User: What does the starting design look like, and how does it sit on its target?

Target, the TnpV protein from Vagococcus: MEHSQLSVYETFNQISSSEEATIYWGKYGRLALSCLKEQAPDVYVKLVMTNKLTPWVHETNEWLTAHRLRLLNKALDAAPLPKEASIKEIADHHIKISASLEETITMELINKIQTTSFVSP

Starting nanobody: QVQLVESGGGLVRTGGSLRLSCAASGSDPNFGAMKWYRQAPGLQREWIATIGLLSKTEYASSVEGRFTGSRENEETVYLYLNNLEPEDTAVYYCEVREFLSLVDYWGQGTQVTVSS

The two are predicted to dock like this:
């Protein structure tokens, strides 16, 4: 059988502890890892020891990125700008909402890590 | 409580095609990546595809180019099986992980049988 190409997942496993793996994890992956280490260090160690850290970080980054988009859309729907809004008004509105979303996401992440059962069924 | 239901399996001749579906349901959570596995008799369960929310779908080398995954929404994904071979005969499972949890949810699987 001929090897043609490694998947993103396979590559991720090969470099999971390197600085390159950290960059690959994304903004929210890095945030989640930091929160996990601070809030649940025993779970962090368990994930490392069982070779599940890299998949957990990658999937968590993707979920939080998608979650942010959902929250942003809801916030914009709840506070719509006028049809005639200038480019500056639109940008300022998005900046304000984005800052609020980052705070919300960080609090949700901390709360969830503190309350989640980390056992498989 | 998360429930996963796989469907779309069946009997097909070599070279045929099938579409598998996986539907997740639960009270609340937005699901992340949904994964497809298969298990042939006497073999270990094999990962075959990961269908992400935002990222490109990833495939095992054994099925790349023949299988295509797609996501309808946060709760439903498909796996298109093309150019099926007898070696693709297996029970196909869908898996999802609840956000931040280590708890994986699996369906009961859907049987795919490829005859020569």
């Amino acid at each position: 059988m001929e090897h043609s190409q490694l998947s993103v997942y396979e590559t991720f496993n090969q470099i999971s502890s390197s600085e390159e793996a950290t960059i690959y994890w994304g903004k929210y992956g890095r945030l989640a890892l930091s929160c996990l280490k601070e809030q649940a260090p025993d779970v962090y160690v368990k994930l490392v020891m069982t070779n599940k850290l890299t998949p957990w970080v990658h999937e968590t980054n993707e979920w939080l990125t998608a979650h942010r988009l959902r929250l942003l859309n809801k916030a914009l729907d709840a506070a719509p700008l006028p049809k005639e809004a200038s480019i500056k008004e639109i940008a300022d509105h998005h900046i304000k909402i984005s800052a609020s979303l980052e705070e919300t996401i960080t609090m949700e992440l901390i709360n969830k890590i503190q309350t989640t059962s980390f056992v498989s069924p | 409580q998360v429930q996963l239901v796989e469907s779309g399996g069946g009997l097909v001749r070599t070279g045929g095609s099938l579409r598998l579906s996986c539907a997740a349901s639960g009270s609340d959570p937005n699901f992340g990546a949904m994964k497809w596995y298969r298990q042939a008799p006497g073999l270990q369960r094999e990962w075959i595809a990961t269908i992400g929310l935002l990222s490109k779908t990833e495939y095992a080398s054994s099925v790349e180019g023949r299988f295509t995954g797609s996501r309808e929404n946060e709760e439903t994904v498909y796996l298109y099986l093309n150019n099926l071979e007898p070696e693709d005969t297996a029970v196909y499972y869908c898996e999802v992980r609840e956000f931040l949890s280590l708890v994986d949810y699996w369906g009961q699987g859907t049987q795919v049988t490829v005859s020569s």

Expert: The structures are computed, and every effect on binding comes from calculation rather than experiment. Numbering runs sequentially along each chain, not by an antibody scheme.

The binder lies against a mostly helical surface. In CDR3, F99 meets target W63, L64 and K112, while L100 nestles against target W56, T60, L109 and K112. CDR2 residues 53 to 55 hydrogen-bond to target E62. Binder K35 and R97 form salt bridges with target E59, and framework E74 pairs with target R70.

User: Would L53P/V103T be a stronger or a weaker candidate for binding?

Expert: Neither; it is predicted to be equivalent, so the parent sequence stays. Proline has no amide hydrogen to donate, and CDR2's backbone bonds to target E62 disappear, as does binder K35's salt bridge. T103 leaves target P121. These contacts appear dispensable.

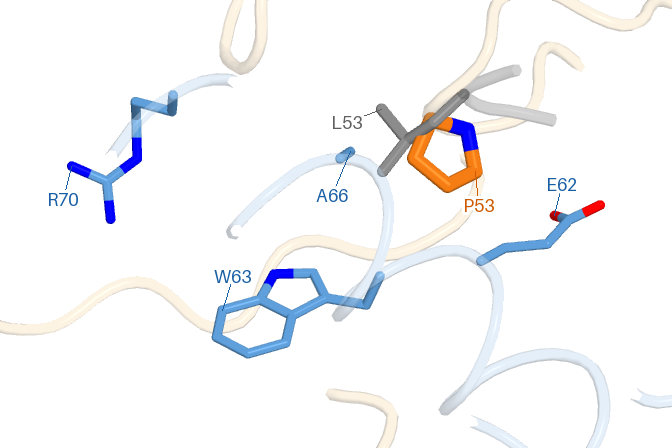
L53P beside target E62, W63 and A66, with the old side chain gray, the new one orange and target residues blue. Throughout, dashed lines are the polar contacts of just the one model drawn; a bond that most other predictions lack is treated as absent in the text.

User: Does S55G/V103T make this a weaker binder?

Expert: No, predicted binding is unchanged. G55 gives up serine's bonds to target E62, and T103 only brushes target V119. In CDR1, D28 and N30 gain polar links to target K112, which may compensate.

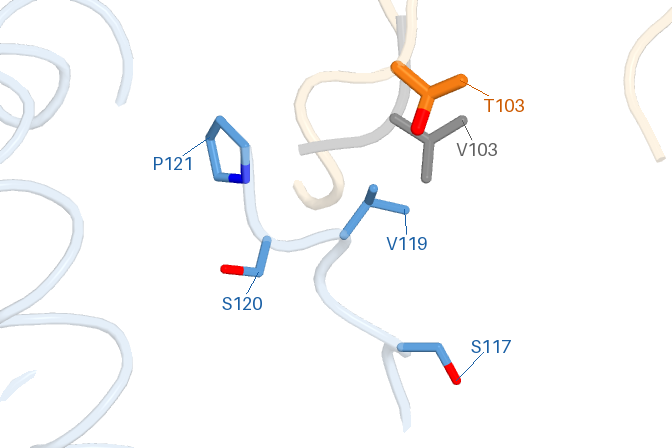
V103T near target V119 and P121.

User: What would you anticipate from Y59N/R97K?

Expert: Essentially no change in predicted binding. Binder Y59 has no stable contact to lose, and lysine keeps the charge that R97 offers target E59. The variant's placement is uncertain, though, so the salt bridge may or may not survive.

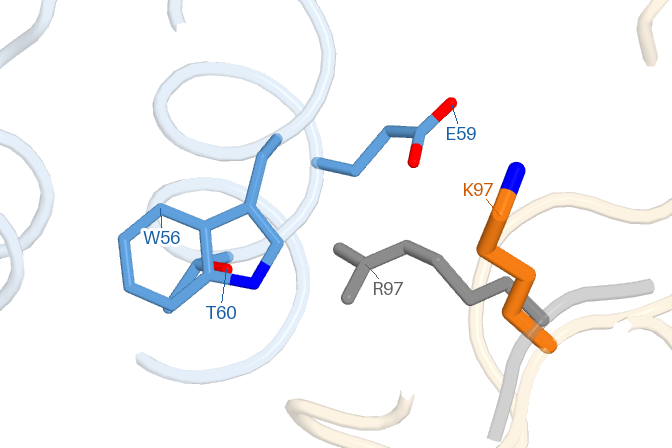
R97K near target W56, E59 and T60.

User: Is binding better after G32L/S55P, or not?

Expert: It's predicted to be worse. G32 in CDR1 grazes target W63, so leucine might crowd that spot, while proline cannot donate S55's hydrogen bonds. Without a reliable pose, both explanations are tentative.

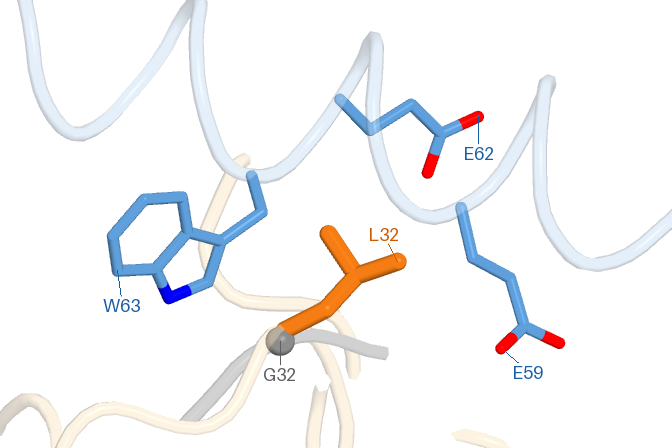
G32L near target E59, E62 and W63.

User: Is K35T/S55R/Y59P/D104Y a stronger or a weaker candidate?

Expert: Weaker, the prediction suggests. It removes binder K35's charge opposite target E59, replaces the serine bonded to target E62, puts proline into CDR2 and adds bulk near target P121. No dependable pose emerges to separate these effects.

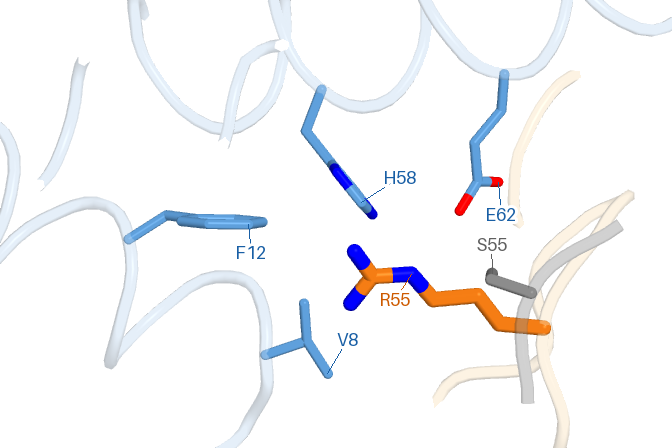
S55R near target F12, H58 and E62.

User: Does E58R/F99I/L100T/V103T weaken binding?

Expert: Yes, it is modelled as weaker. Binder E58 makes no lasting contact, but F99 and L100 cover target W63 and W56. Smaller, beta-branched replacements probably cover them less well, though the new placement is unresolved.

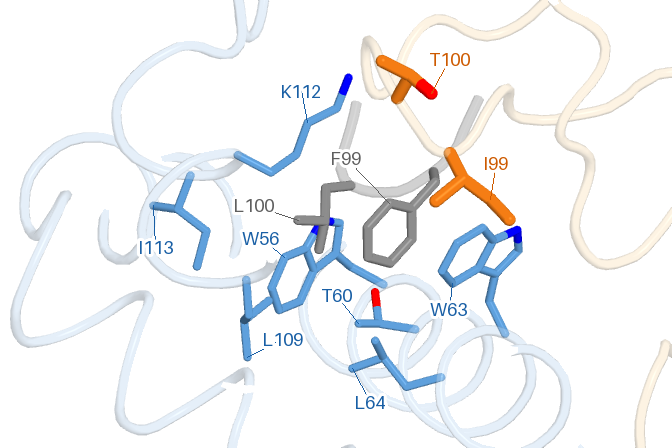
L100T and F99I, laid onto the parent's pose, near target W56, W63 and K112.

User: If you tried L53P/F99W/S101T/V103T, what would you expect?

Expert: A large predicted improvement, and this becomes the parent sequence. The pose shifts, with W99's broad ring lying against target E59, T60, W63 and K112. Binder L100 gains a backbone hydrogen bond to target W56 and reaches target T116 and F118. T101 skims target T116 and S117, T103 is free, and P53 rests against target E62 and W63.

CDR2's backbone bonds and K35's salt bridge are lost. Since L53P/V103T alone is neutral, the gain presumably involves F99W, S101T or both.

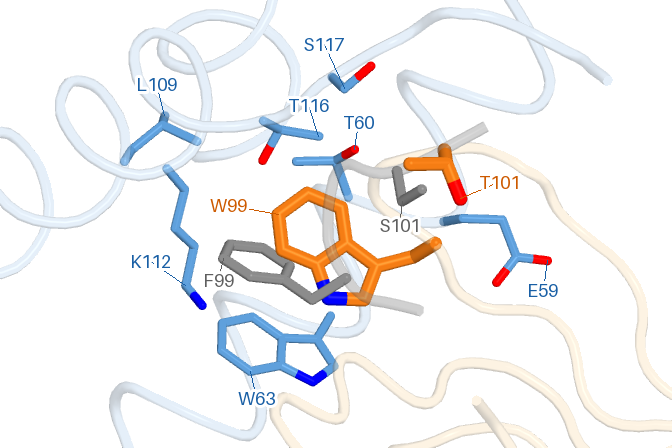
F99W and S101T near target T60, W63, K112 and T116.

User: Is binding better after P53L/E98D/W99F?

Expert: Not better; the prediction is about level, and the parent sequence stays. F99 keeps target E59, T60 and W63 but loses K112. L53 touches what proline does, binder L54 regains its backbone bond to target E62, and D98 makes no contact. Either aromatic ring seems workable at 99, so tryptophan cannot take sole credit for the earlier gain.

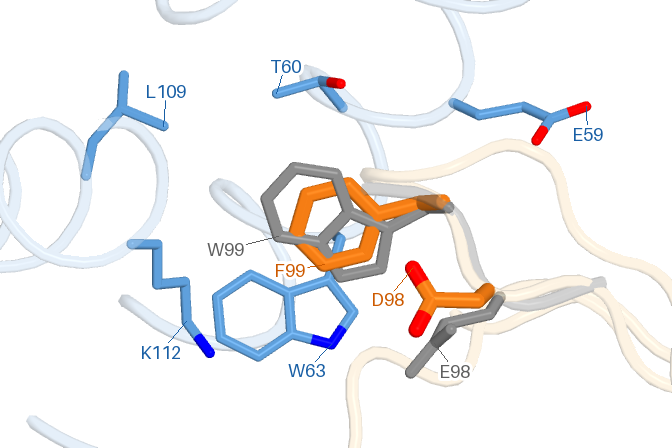
W99F and E98D near target E59, W63 and K112.

User: Would P53G/L100I/L102G be stronger or weaker?

Expert: Much weaker, by prediction, and its pose is uncertain. Glycine strips away P53's contact with target E62 and W63, and L102's with target K52 and W56, while isoleucine reshapes the side chain facing target F118. Lost packing and looser loops are plausible causes.

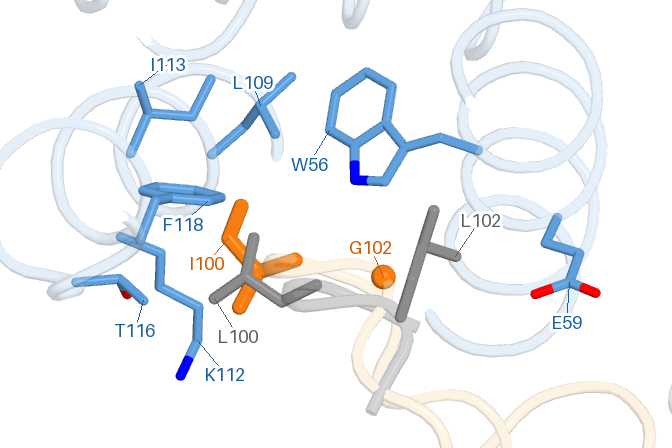
L100I and L102G near target W56, K112 and F118.

User: Does A33D/L100A make it a weaker binder?

Expert: Yes, far weaker in the model. Aspartate puts a negative charge in CDR1 beside target E59, and alanine is probably too short to span target K112, T116 and F118. Either could hurt, and the variant cannot be placed reliably.

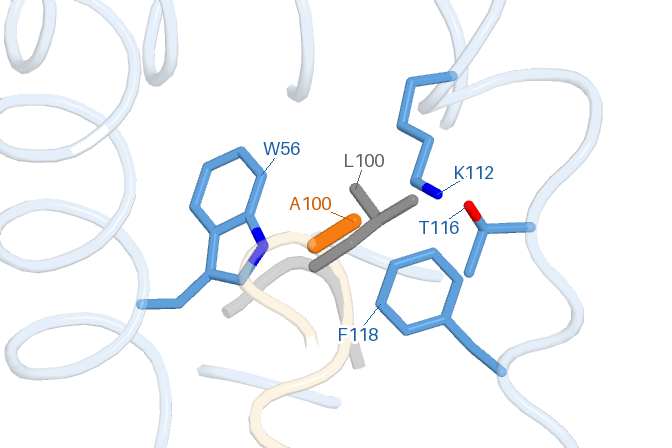
L100A near target W56, K112, T116 and F118.

User: What outcome would you anticipate for P53K/L102M?

Expert: A steep predicted decline. K53 trades target E62 for A66, and binder W99 loses target E59. Yet M102 keeps target K52 and W56, adds L47 and P55, and forms a backbone bond to target K52. The contacts don't readily explain so large a drop.

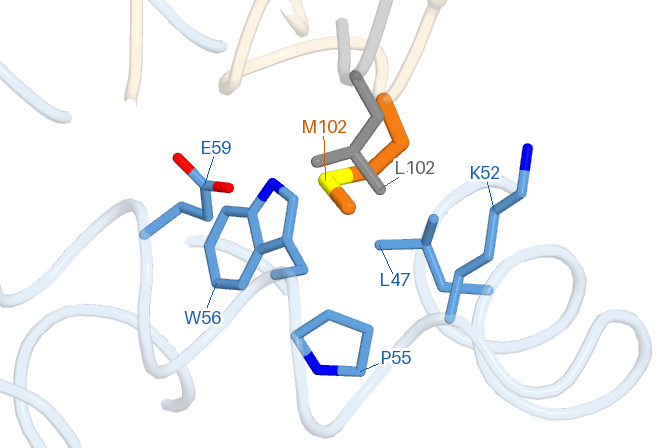
L102M near target L47, K52, P55 and W56.

User: Is binding better after P53K/L102G, or not?

Expert: It's computed to be much worse, with no trustworthy pose. Glycine removes the side chain lying against target K52 and W56. Lysine at 53 is shared with the previous variant and may fit poorly beside target W63, but it is never tested alone.

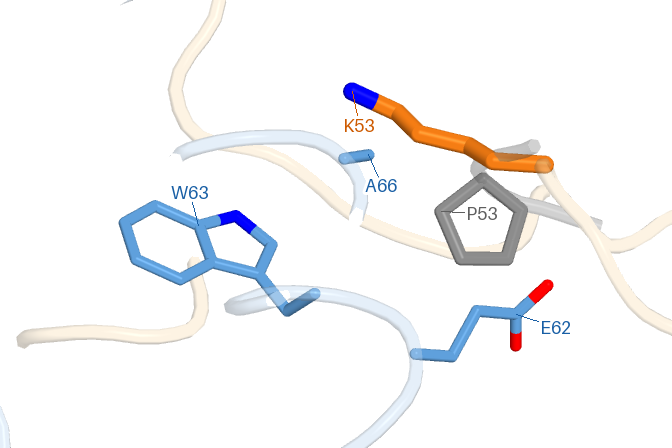
P53K near target E62, W63 and A66.

User: Would P29S/G52N be a stronger or a weaker candidate?

Expert: Stronger, the prediction says, and it becomes the parent sequence. Neither original residue holds the target, whereas S29 lightly touches target W63 and N52 just reaches target E62. Serine may relax CDR1, and asparagine offers an amide to the glutamate, but such faint contacts explain little.

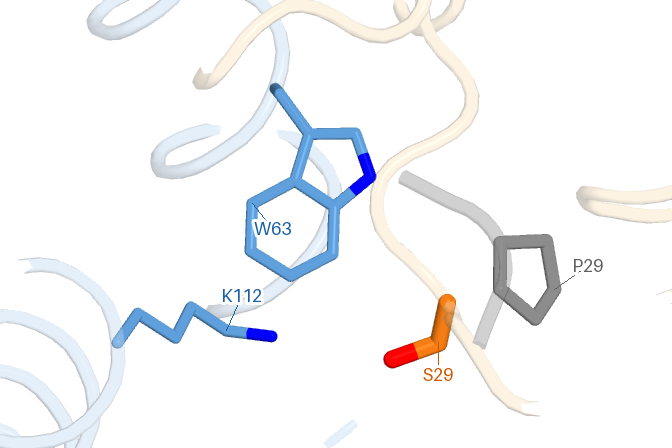
P29S near target W63 and K112.

User: Does S29I/L54R/S55Y weaken binding?

Expert: Yes, the predicted loss is large. In this parent, L54 and S55 both hydrogen-bond to target E62, and L54 also leans on target T65. Bulkier residues there, or at 29 beside target W63, may not fit, although the pose is too uncertain to tell.

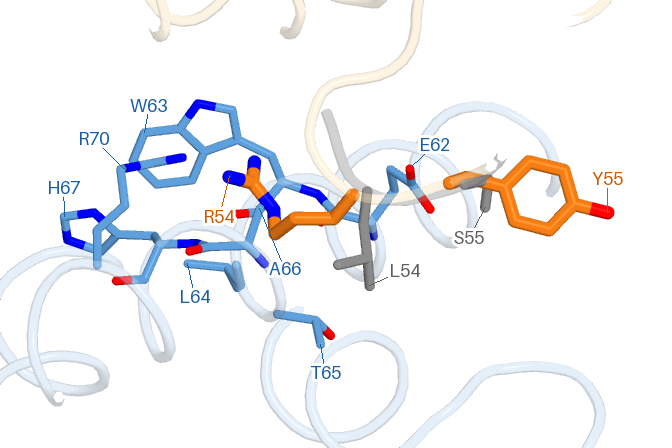
L54R and S55Y, laid onto the parent's pose, near target E62, T65 and A66.

User: If you tried N52S/L54V/S55G/W99A, what would you expect?

Expert: A sharp decline in predicted binding. W99 spans target E59, T60, W63, L109 and K112, while alanine retains only W63. Binder L100 also loses target T116 and F118. S52 still grazes target E62, but V54 and G55 lose their bonds to it. The missing ring is the likeliest cause, though it is not isolated.

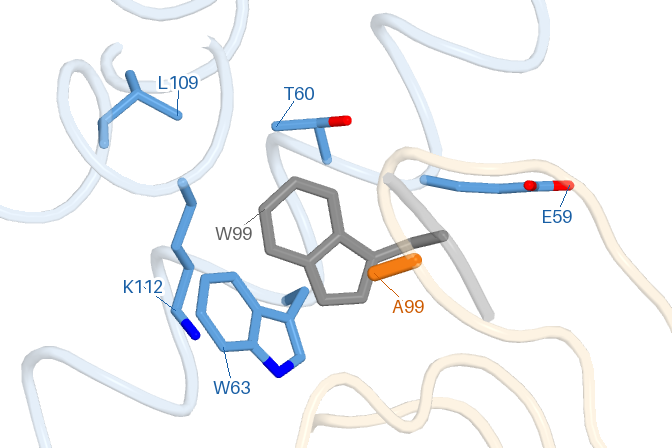
W99A near target T60, W63, L109 and K112.

User: Is binding better after S29P/P53F?

Expert: No, it's predicted to be far worse, and the placement is unclear. P29 undoes part of the last improvement. Phenylalanine may be too bulky against target E62 and W63, where proline and leucine both fit.

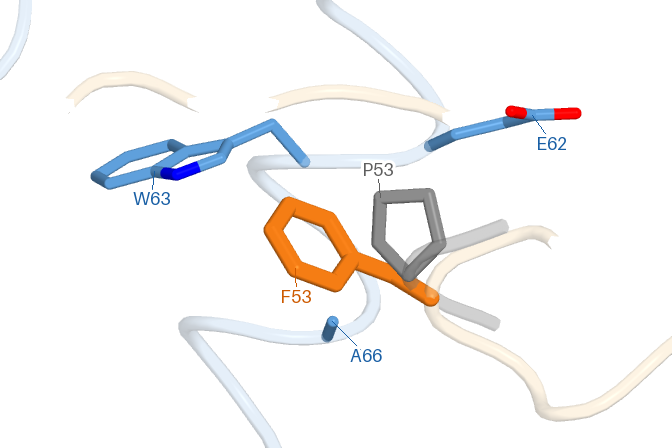
P53F near target E62, W63 and A66.

User: Is S55G/E98N/D104N a stronger or a weaker candidate?

Expert: Stronger, as modelled, and it becomes the parent sequence. G55 gives up its bonds to target E62, and positions 98 and 104 make no lasting contact before or after, so contacts don't explain the gain. Removing negative charge from CDR3 may ease the approach to target E59 and E62.

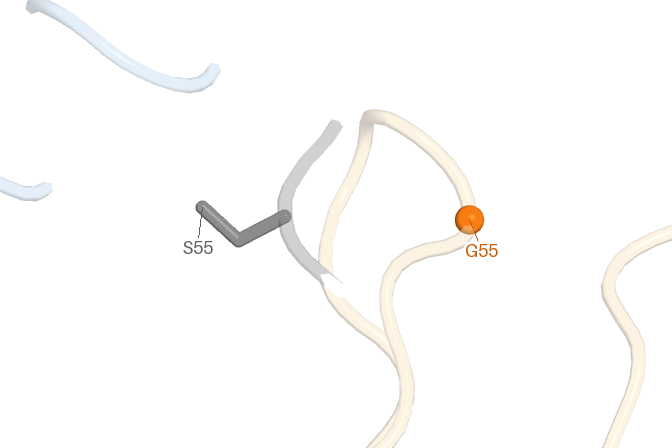
S55G, with the old binder laid onto the new pose and no target residue close enough to draw.

User: Does P53R/W99E make it a weaker binder?

Expert: Yes, it is expected to be much weaker. Glutamate replaces the ring lying across target T60, W63 and L109 with a charge that target E59 could repel. Arginine adds length and charge beside target W63. With no reliable pose, neither can be singled out.

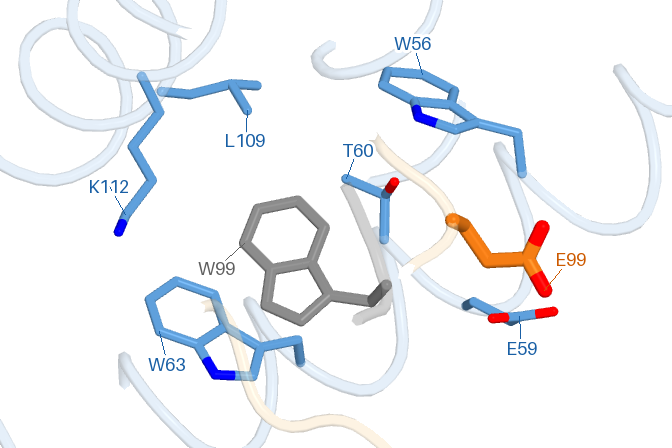
W99E, laid onto the parent's pose, near target E59, W63 and K112.

User: What would you anticipate from P53A/L54V/W99A?

Expert: A large predicted decline. A99 keeps only target E59 and W63, and binder L100 again loses target T116 and F118. A53 loses target W63, while V54 holds target T65 and A66 and adds E62. The repeated pattern suggests that the ring at 99 helps seat its neighbour.

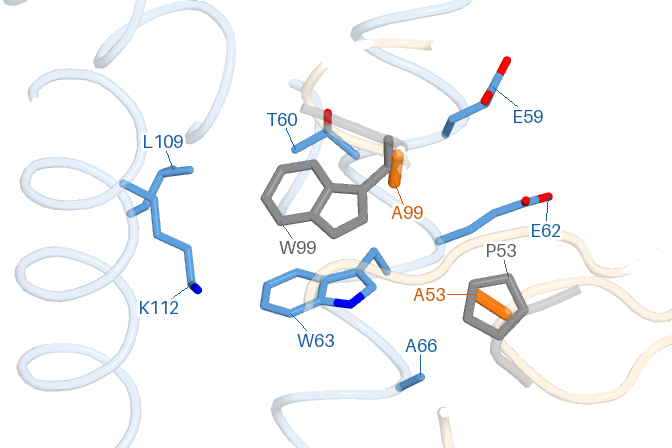
W99A and P53A near target E59, E62, W63 and K112.

User: Which design comes out best overall?

Expert: The one carrying P29S/G52N/L53P/S55G/E98N/F99W/S101T/V103T/D104N. It is predicted to bind far better than the starting design, with a confidently modelled interface.

Final sequence: QVQLVESGGGLVRTGGSLRLSCAASGSDSNFGAMKWYRQAPGLQREWIATINPLGKTEYASSVEGRFTGSRENEETVYLYLNNLEPEDTAVYYCEVRNWLTLTNYWGQGTQVTVSS

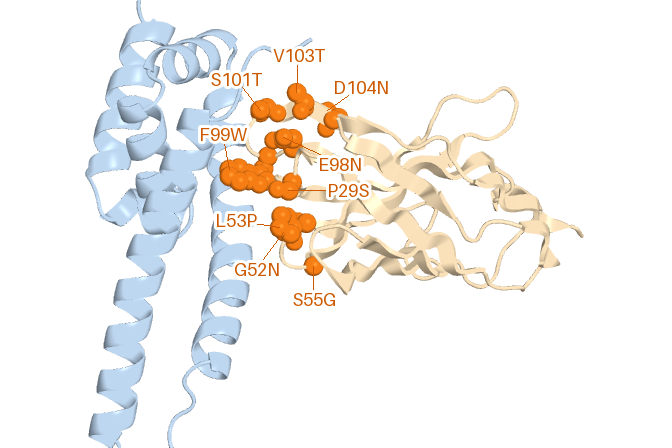
The final complex, with the target pale blue, the binder pale orange and side chains that differ from the start as orange spheres.

User: So what does this target want from a binder?

Expert: The predictions favor a hydrophobic CDR3 tip. That means an aromatic ring at 99 against target T60 and W63, leucine at 100 reaching target K112, T116 and F118, and leucine at 102 against target K52 and W56. In CDR2, they favor proline or leucine at 53 beside target E62 and W63, with L54 against target T65 and A66.

Polar contacts surround this core. Binder R97 and E74 form salt bridges with target E59 and R70, while binder N30 and N52 hydrogen-bond to target K112 and E62. Glycine is tolerated at 55, and neutral residues seem to suit 98 and 104.

The predictions argue against shrinking 99, 100 or 102 to small side chains, putting lysine, arginine or phenylalanine at 53, crowding 54 and 55, or placing acids near target E59. All these lessons come from combined mutations, so each position's share remains an inference.